The target is a PadR family transcriptional regulator from Nonomuraea.

Target sequence: MARGNQALSRFTDVALLVLISLAEGQKHGYRMIGDIEEFSGTSLEPGTLYGALMRLEEDGLIEAVQSVERHSPYRITETGRDALREQLGMLRRIEQAGVSRVV

Starting nanobody, numbered sequentially along the chain: QVQLVETGGGLVQAGGSLRLSCAASGNISSIIFMGWFRQAPGKQRELVAAIESSGHTEYADSVKGRFTISRDNTKGSVYLQMNSLKPEDTAVYYCAAVARISPRDAAMYWGRGTQVTVSS

All structures and binding outcomes here are computed predictions, not measurements.

## Variant 1: Val98Pro

Val98Pro, in the binder's CDR3, is expected to weaken binding greatly. Valine rests against target Pro46 and Gly47, whereas the proline variant cannot be placed reliably on the target. Proline restricts the backbone and lacks an amide hydrogen, so it may distort the base of the loop. The starting sequence remains the working design.

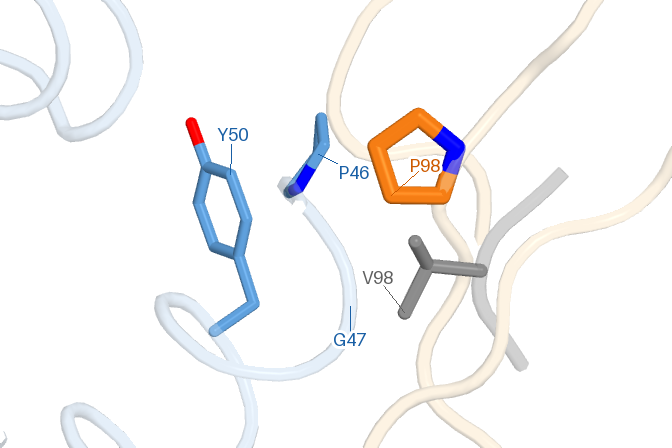
Val98Pro beside target Pro46, Gly47 and Tyr50, with the old side chain gray, the new one orange and target residues blue. Each close-up shows one of several predicted models, with close polar atoms joined by dashes; the text goes by what most predictions agree on, which may be fewer bonds.

## Variant 2: Glu52Asn

With Glu52Asn in CDR2, predicted binding deteriorates sharply. The glutamate hydrogen-bonds to the backbone of target Tyr30 and to target Tyr50, against which it also lies. No dependable complex emerges with asparagine, which is shorter and uncharged and probably cannot bridge these partners.

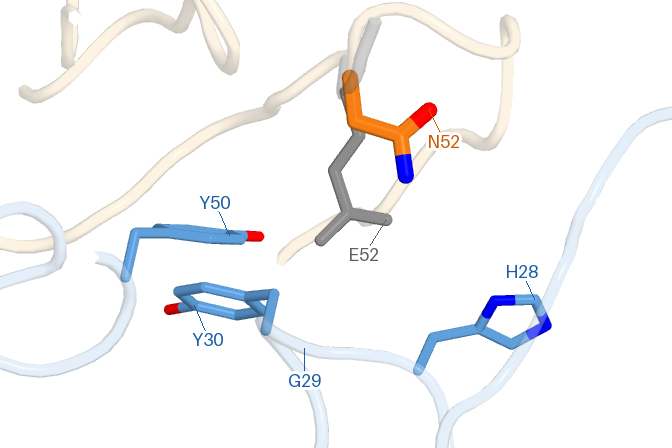
Glu52Asn overlaid on the earlier pose, near target Gly29, Tyr30 and Tyr50.

## Variant 3: Arg104Asn and Ala106Val

In the variant combining Arg104Asn and Ala106Val, both in CDR3, the binder's modelled hold on the target is far weaker. Binder Arg104 forms salt bridges with target Glu58 and Asp59, and a backbone hydrogen bond with target Arg55. Binder Ala106 only grazes target Gly47, Gly51 and Met54. The variant has no trustworthy pose, and lost charge, added bulk or both could be responsible.

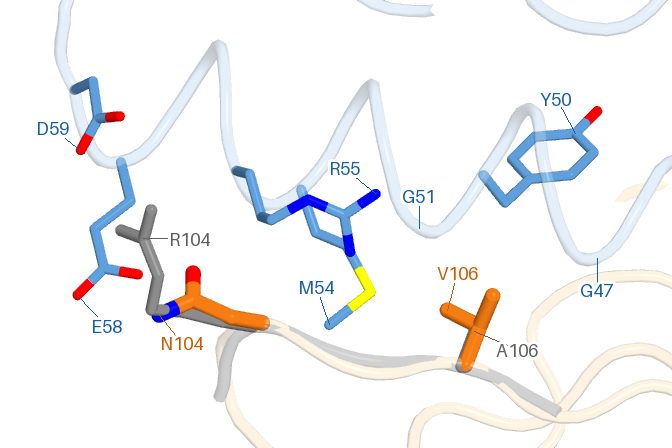
Arg104Asn and Ala106Val overlaid on the earlier pose, near target Gly51, Met54, Arg55, Glu58 and Asp59.

## Variant 4: Asp105Leu

Under Asp105Leu, interaction with the target is predicted to be strongly disfavored. This CDR3 aspartate makes a salt bridge with target Arg55. Leucine is similar in size but offers no countercharge, which may be why the binder no longer docks convincingly.

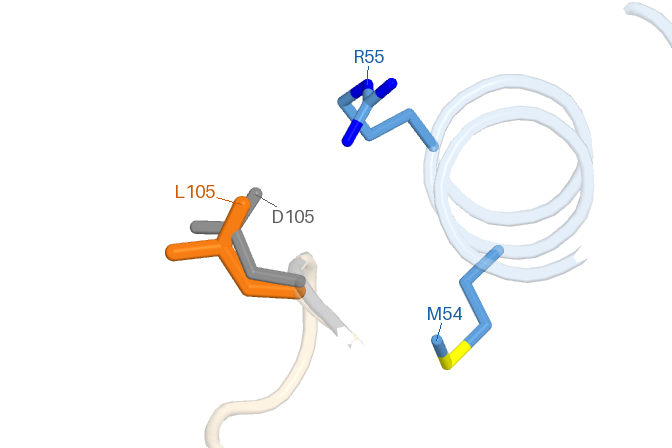
Asp105Leu beside target Met54 and Arg55.

## Variant 5: Met108Trp

Looking at Met108Trp in CDR3, the computed verdict on binding is very unfavorable. Methionine leans on target Pro46, while tryptophan leaves the binder's placement uncertain. A rigid double ring may be too large for a space that accepts a slender, flexible chain.

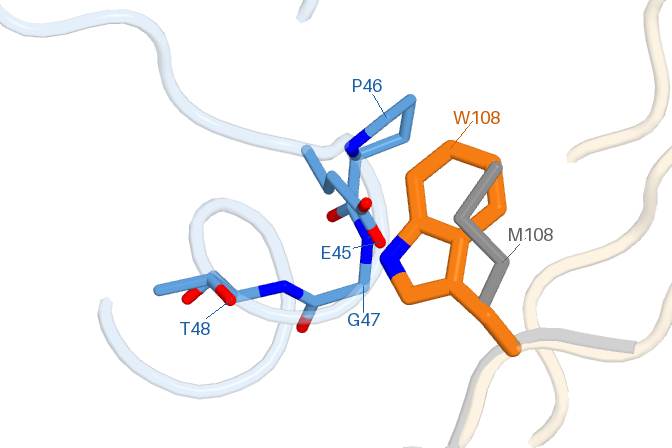
Met108Trp overlaid on the earlier pose, near target Glu45, Pro46 and Gly47.

## Variant 6: His56Tyr

His56Tyr, in CDR2, is predicted to leave the binder better able to bind. Histidine packs against target His28 and His71, with a backbone hydrogen bond to the latter. Tyrosine keeps that bond and the His28 contact, but exchanges packing on His71 for packing on target Arg31. Aromatic rings pair well with arginine, a plausible source of the gain. This variant becomes the working design.

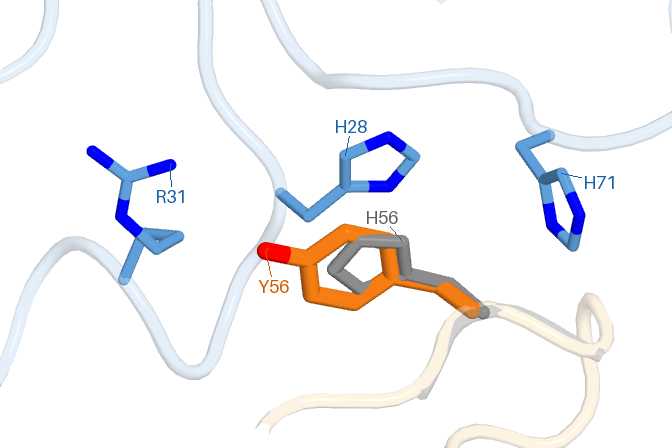
His56Tyr among target His28, Arg31 and His71.

## Variant 7: Ser54Asp

Ser54Asp, also in CDR2, is expected to leave binding about as it is. Serine merely brushes target Arg70 and His71, while aspartate hydrogen-bonds to target His28 and touches target Glu69. Binder Ala106 gains contact with target Tyr50, but binder Glu52 loses its packing there and a bond it has been making to the backbone of target Gly29. Gains and losses seem to cancel, and the serine stays.

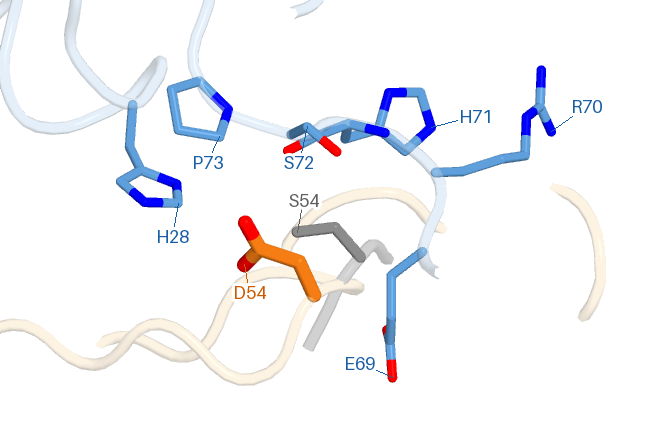
Ser54Asp near target His28, Glu69, Arg70 and His71.

## Variant 8: Phe33Tyr and Tyr56Phe

With Phe33Tyr in CDR1 and Tyr56Phe in CDR2, predicted binding deteriorates relative to the working design. Binder position 33 gains a hydroxyl and loses contact with target Tyr30, while still meeting target Pro46 and Tyr50. Binder position 56 sheds a hydroxyl, keeps its contacts and adds packing on target His71. The decline cannot be assigned to either mutation, and neither is kept.

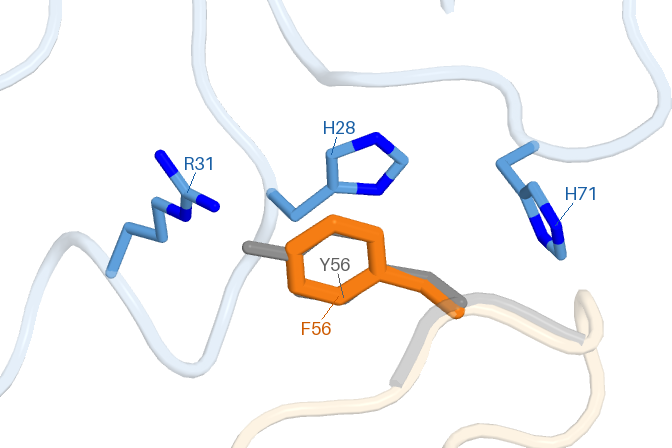
Tyr56Phe among target His28, Arg31 and His71.

## Variant 9: Arg104Asp

In the Arg104Asp variant, the binder's predicted hold is much weaker. No credible complex remains. The mutation replaces the positive partner of target Glu58 and Asp59 with a short acid, probably turning attraction into repulsion.

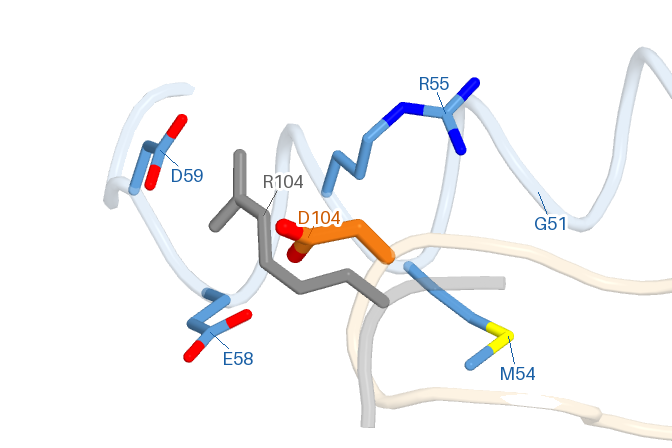
Arg104Asp overlaid on the earlier pose, near target Arg55, Glu58 and Asp59.

## Variant 10: Glu52Lys

Under Glu52Lys, the modelled interaction is heavily disfavored. The working design's glutamate bonds to target Tyr50 and the backbone of target Gly29 and Tyr30, whereas the lysine variant finds no reliable position. Lysine's amine cannot accept hydrogen bonds. Together with the asparagine result, this suggests the site needs an acceptor with glutamate's reach or charge.

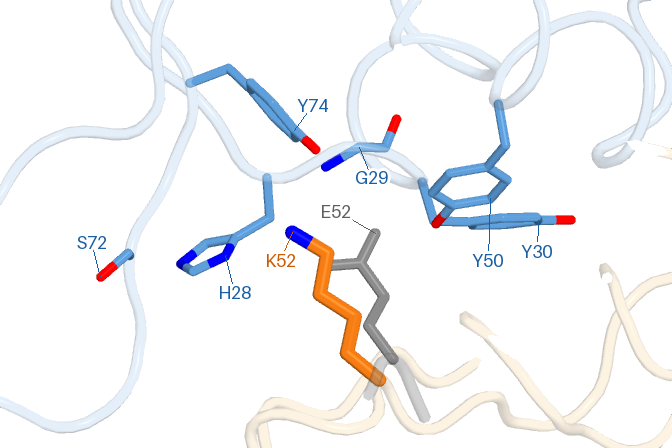
Glu52Lys overlaid on the earlier pose, near target Gly29, Tyr30 and Tyr50.

## Variant 11: Tyr56Pro

For Tyr56Pro, the computed binding verdict is unfavorable. Proline touches target His71 but gives up the backbone hydrogen bond to it, along with the packing on target His28 and Arg31. Binder Glu52 also loses its bond to target Gly29. A contact gained between binder Phe37 and target Pro46 apparently cannot make up for these losses, so tyrosine stays.

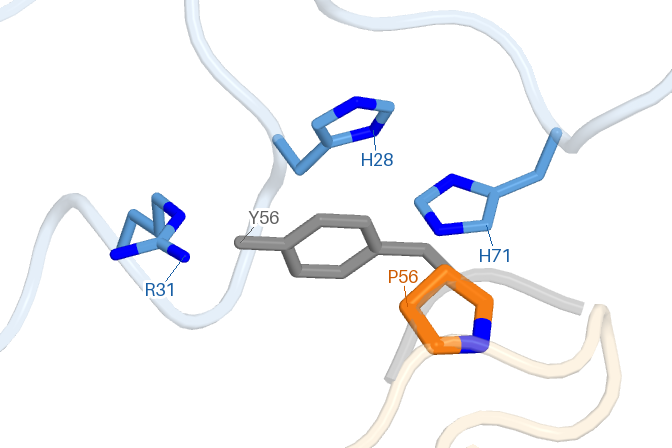
Tyr56Pro among target His28, Arg31 and His71.

## Variant 12: Phe33Leu

Phe33Leu is predicted to leave the binder about as able to bind as before. Leucine still meets target Tyr30 and Tyr50 but no longer reaches target Pro46, and binder Tyr56 slips off target Arg31. Position 33 thus seems to need hydrophobic bulk more than a ring. With no gain, the working design keeps phenylalanine.

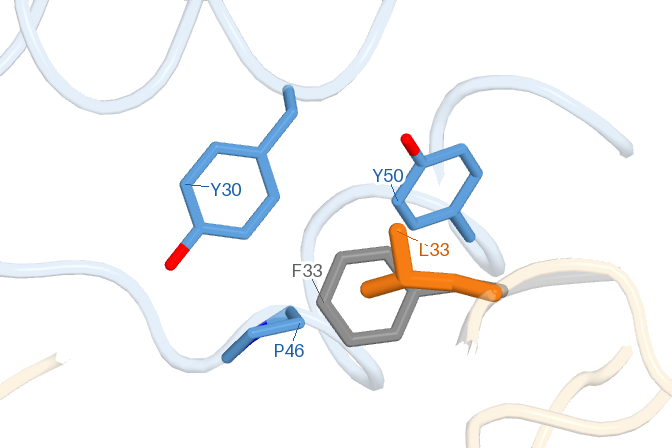
Phe33Leu among target Tyr30, Pro46 and Tyr50.

## Variant 13: Arg104Tyr

Arg104Tyr is expected to weaken binding severely. Tyrosine is large and can hydrogen-bond, but cannot form arginine's salt bridges with target Glu58 and Asp59, and the complex is left unresolved. Avoiding a negative charge here is apparently not enough; the site seems to require a positive one.

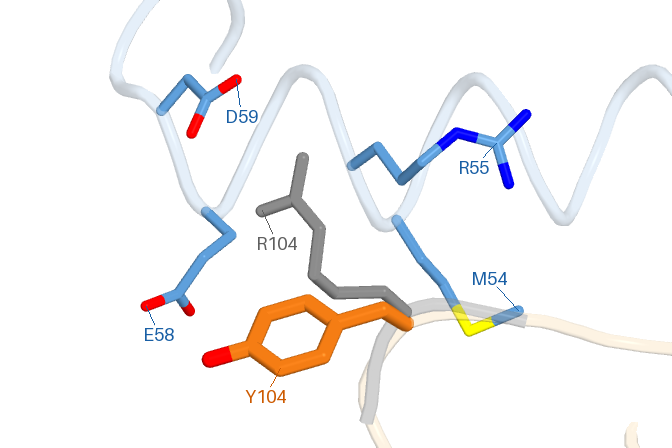
Arg104Tyr near target Arg55, Glu58 and Asp59.

## Variant 14: Met108Gln

With Met108Gln, predicted binding improves. Glutamine retains methionine's contact with target Pro46, packs against target Gly47, and hydrogen-bonds to both the Gly47 backbone and target Glu45. Unlike tryptophan, it preserves a slim shape, and its amide tip likely helps by engaging the nearby polar groups. The mutation joins His56Tyr in the working design.

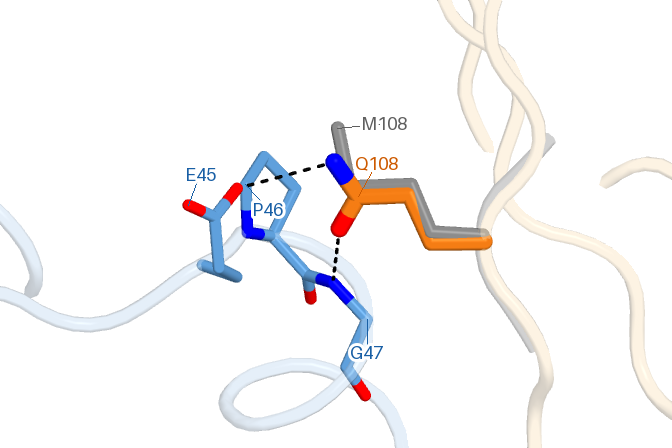
Met108Gln beside target Glu45, Pro46 and Gly47.

## Variant 15: Ala106Pro

In the Ala106Pro variant, the binder's modelled hold is weaker. Proline presses against target Gly51 and Met54, which alanine only skims. However, a salt bridge that binder Glu58 has been making with target Arg31 disappears. Stiffening CDR3 may shift the binder enough to cost a distant interaction, so the alanine is retained.

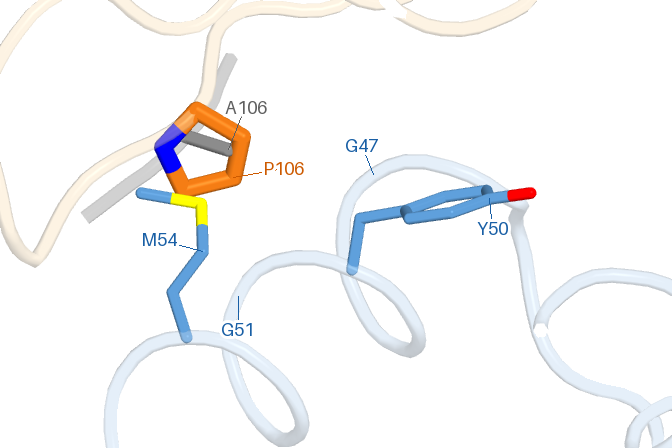
Ala106Pro near target Gly47, Tyr50, Gly51 and Met54.

## Variant 16: Gly55Val and Val98Lys

Under Gly55Val in CDR2 and Val98Lys in CDR3, interaction is predicted to be strongly disfavored. Binder Gly55 hardly meets target His71, while binder Val98 now sits against target Pro46, Gly47 and Tyr50. The variant yields no convincing arrangement. Valine could strain the CDR2 turn, or lysine could force a long, charged chain into a snug nonpolar site; the pair does not reveal which.

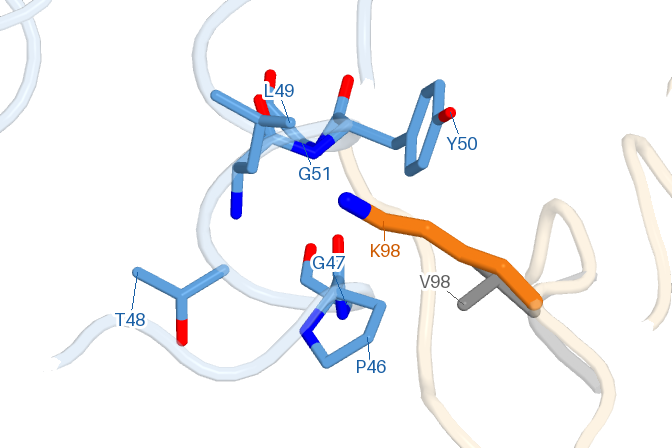
Val98Lys overlaid on the earlier pose, near target Pro46, Gly47 and Tyr50.

## Variant 17: Glu58Asp and Val98Ala

Looking at Glu58Asp in CDR2 together with Val98Ala, the computed binding verdict is favorable. Binder Asp58 keeps the salt bridge with target Arg31, though not the packing against it, and still touches target Tyr30. Binder Ala98 stays on target Pro46 and Tyr50 but leaves Gly47.

Target Tyr30 changes partners: it gains packing from binder Ala50 and backbone hydrogen bonds from binder Tyr59 and Ala60, while losing binder Phe33 and Glu52. Binder Gln108 also loses its bond to target Glu45. The shorter side chains may let the binder settle closer, although neither can be credited alone. Both enter the working design.

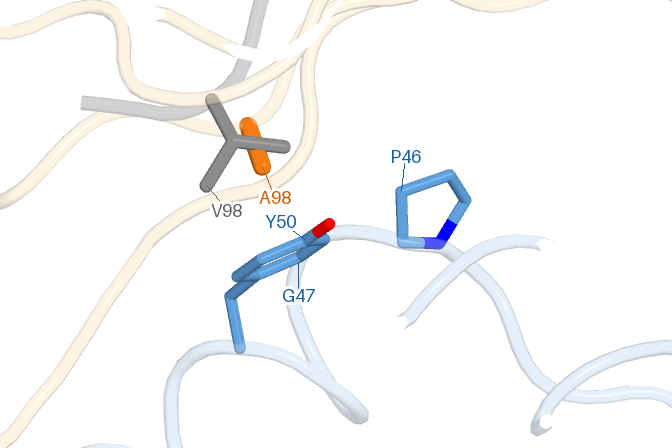
Val98Ala beside target Pro46, Gly47 and Tyr50.

## Variant 18: Glu52Met and Arg104Phe

Glu52Met with Arg104Phe is predicted to leave the binder far less able to bind. Binder Met52 lies against target Tyr50, Leu53 and Met54 without glutamate's hydrogen bonds. Binder Phe104 only glances off target Arg55 and makes no salt bridges. The whole binder shifts, with its Tyr56 moving from target His28 to Tyr74. New nonpolar contacts apparently cannot replace the polar anchors, though the cost of each mutation is unknown. Neither is kept.

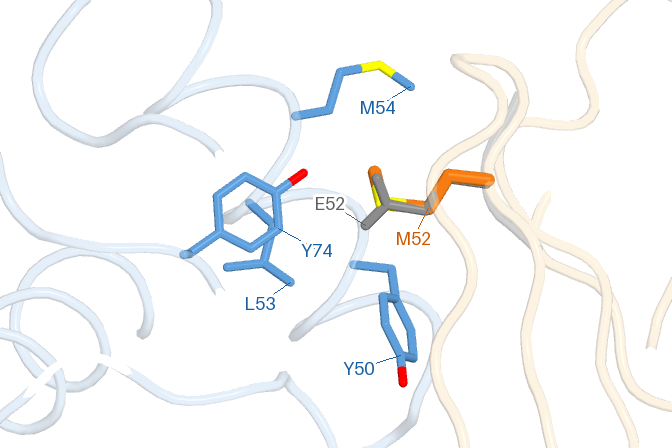
Glu52Met near target Tyr50, Leu53 and Met54, with the old binder overlaid on the new pose.

## Variant 19: Ser54Asn

Ser54Asn is expected to leave binding essentially unchanged. Serine's faint contact with target His71 gives way to a backbone hydrogen bond. As with aspartate, an added bond at this position brings no clear benefit, so the serine remains.

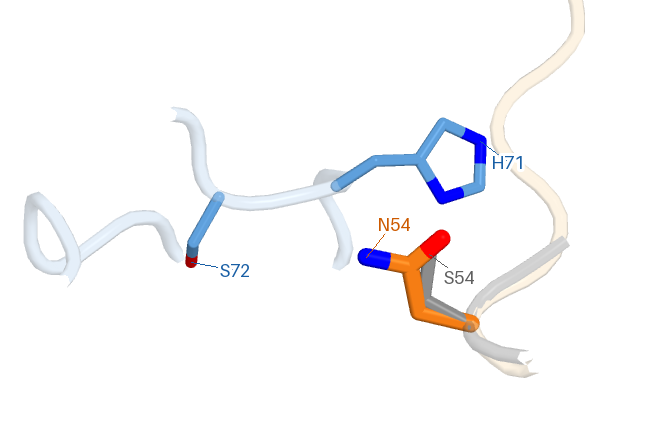
Ser54Asn beside target His71 and Ser72.

## What the predictions favor

The best design carries His56Tyr, Glu58Asp, Val98Ala and Met108Gln. It is predicted to bind far better than the starting nanobody, with moderate confidence in the modelled interface.

Final sequence: QVQLVETGGGLVQAGGSLRLSCAASGNISSIIFMGWFRQAPGKQRELVAAIESSGYTDYADSVKGRFTISRDNTKGSVYLQMNSLKPEDTAVYYCAAAARISPRDAAQYWGRGTQVTVSS

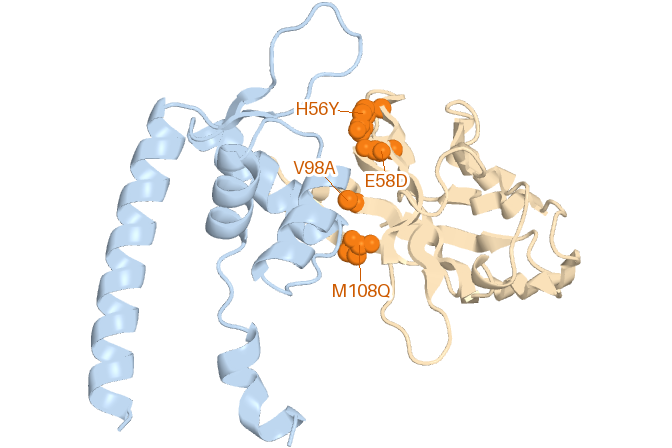
The final complex, with the target pale blue, the binder pale orange and side chains that differ from the start as orange spheres.

The predictions favor preserving three charged anchors on the binder. Glu52 hydrogen-bonds to target Tyr50 and the Gly29 backbone, Arg104 pairs with target Glu58 and Asp59, and Asp105 pairs with target Arg55. Every variant that replaces one of them is predicted to bind far worse.

Around target Pro46, Gly47 and Tyr50, the predictions favor a close fit: phenylalanine or leucine at binder position 33, a small nonpolar residue at 98, alanine at 106, and slim, polar glutamine at 108. Near target His28, Tyr30 and Arg31, they favor tyrosine at binder position 56 and an acid at 58, with aspartate preferred when tested alongside Ala98. Binder position 54 tolerates serine, aspartate or asparagine.

The changes to avoid are removing or reversing an anchor's charge, placing tryptophan at binder position 108, and introducing proline at 56, 98 or 106. An extra contact is a poor bargain when it comes at the expense of an established one.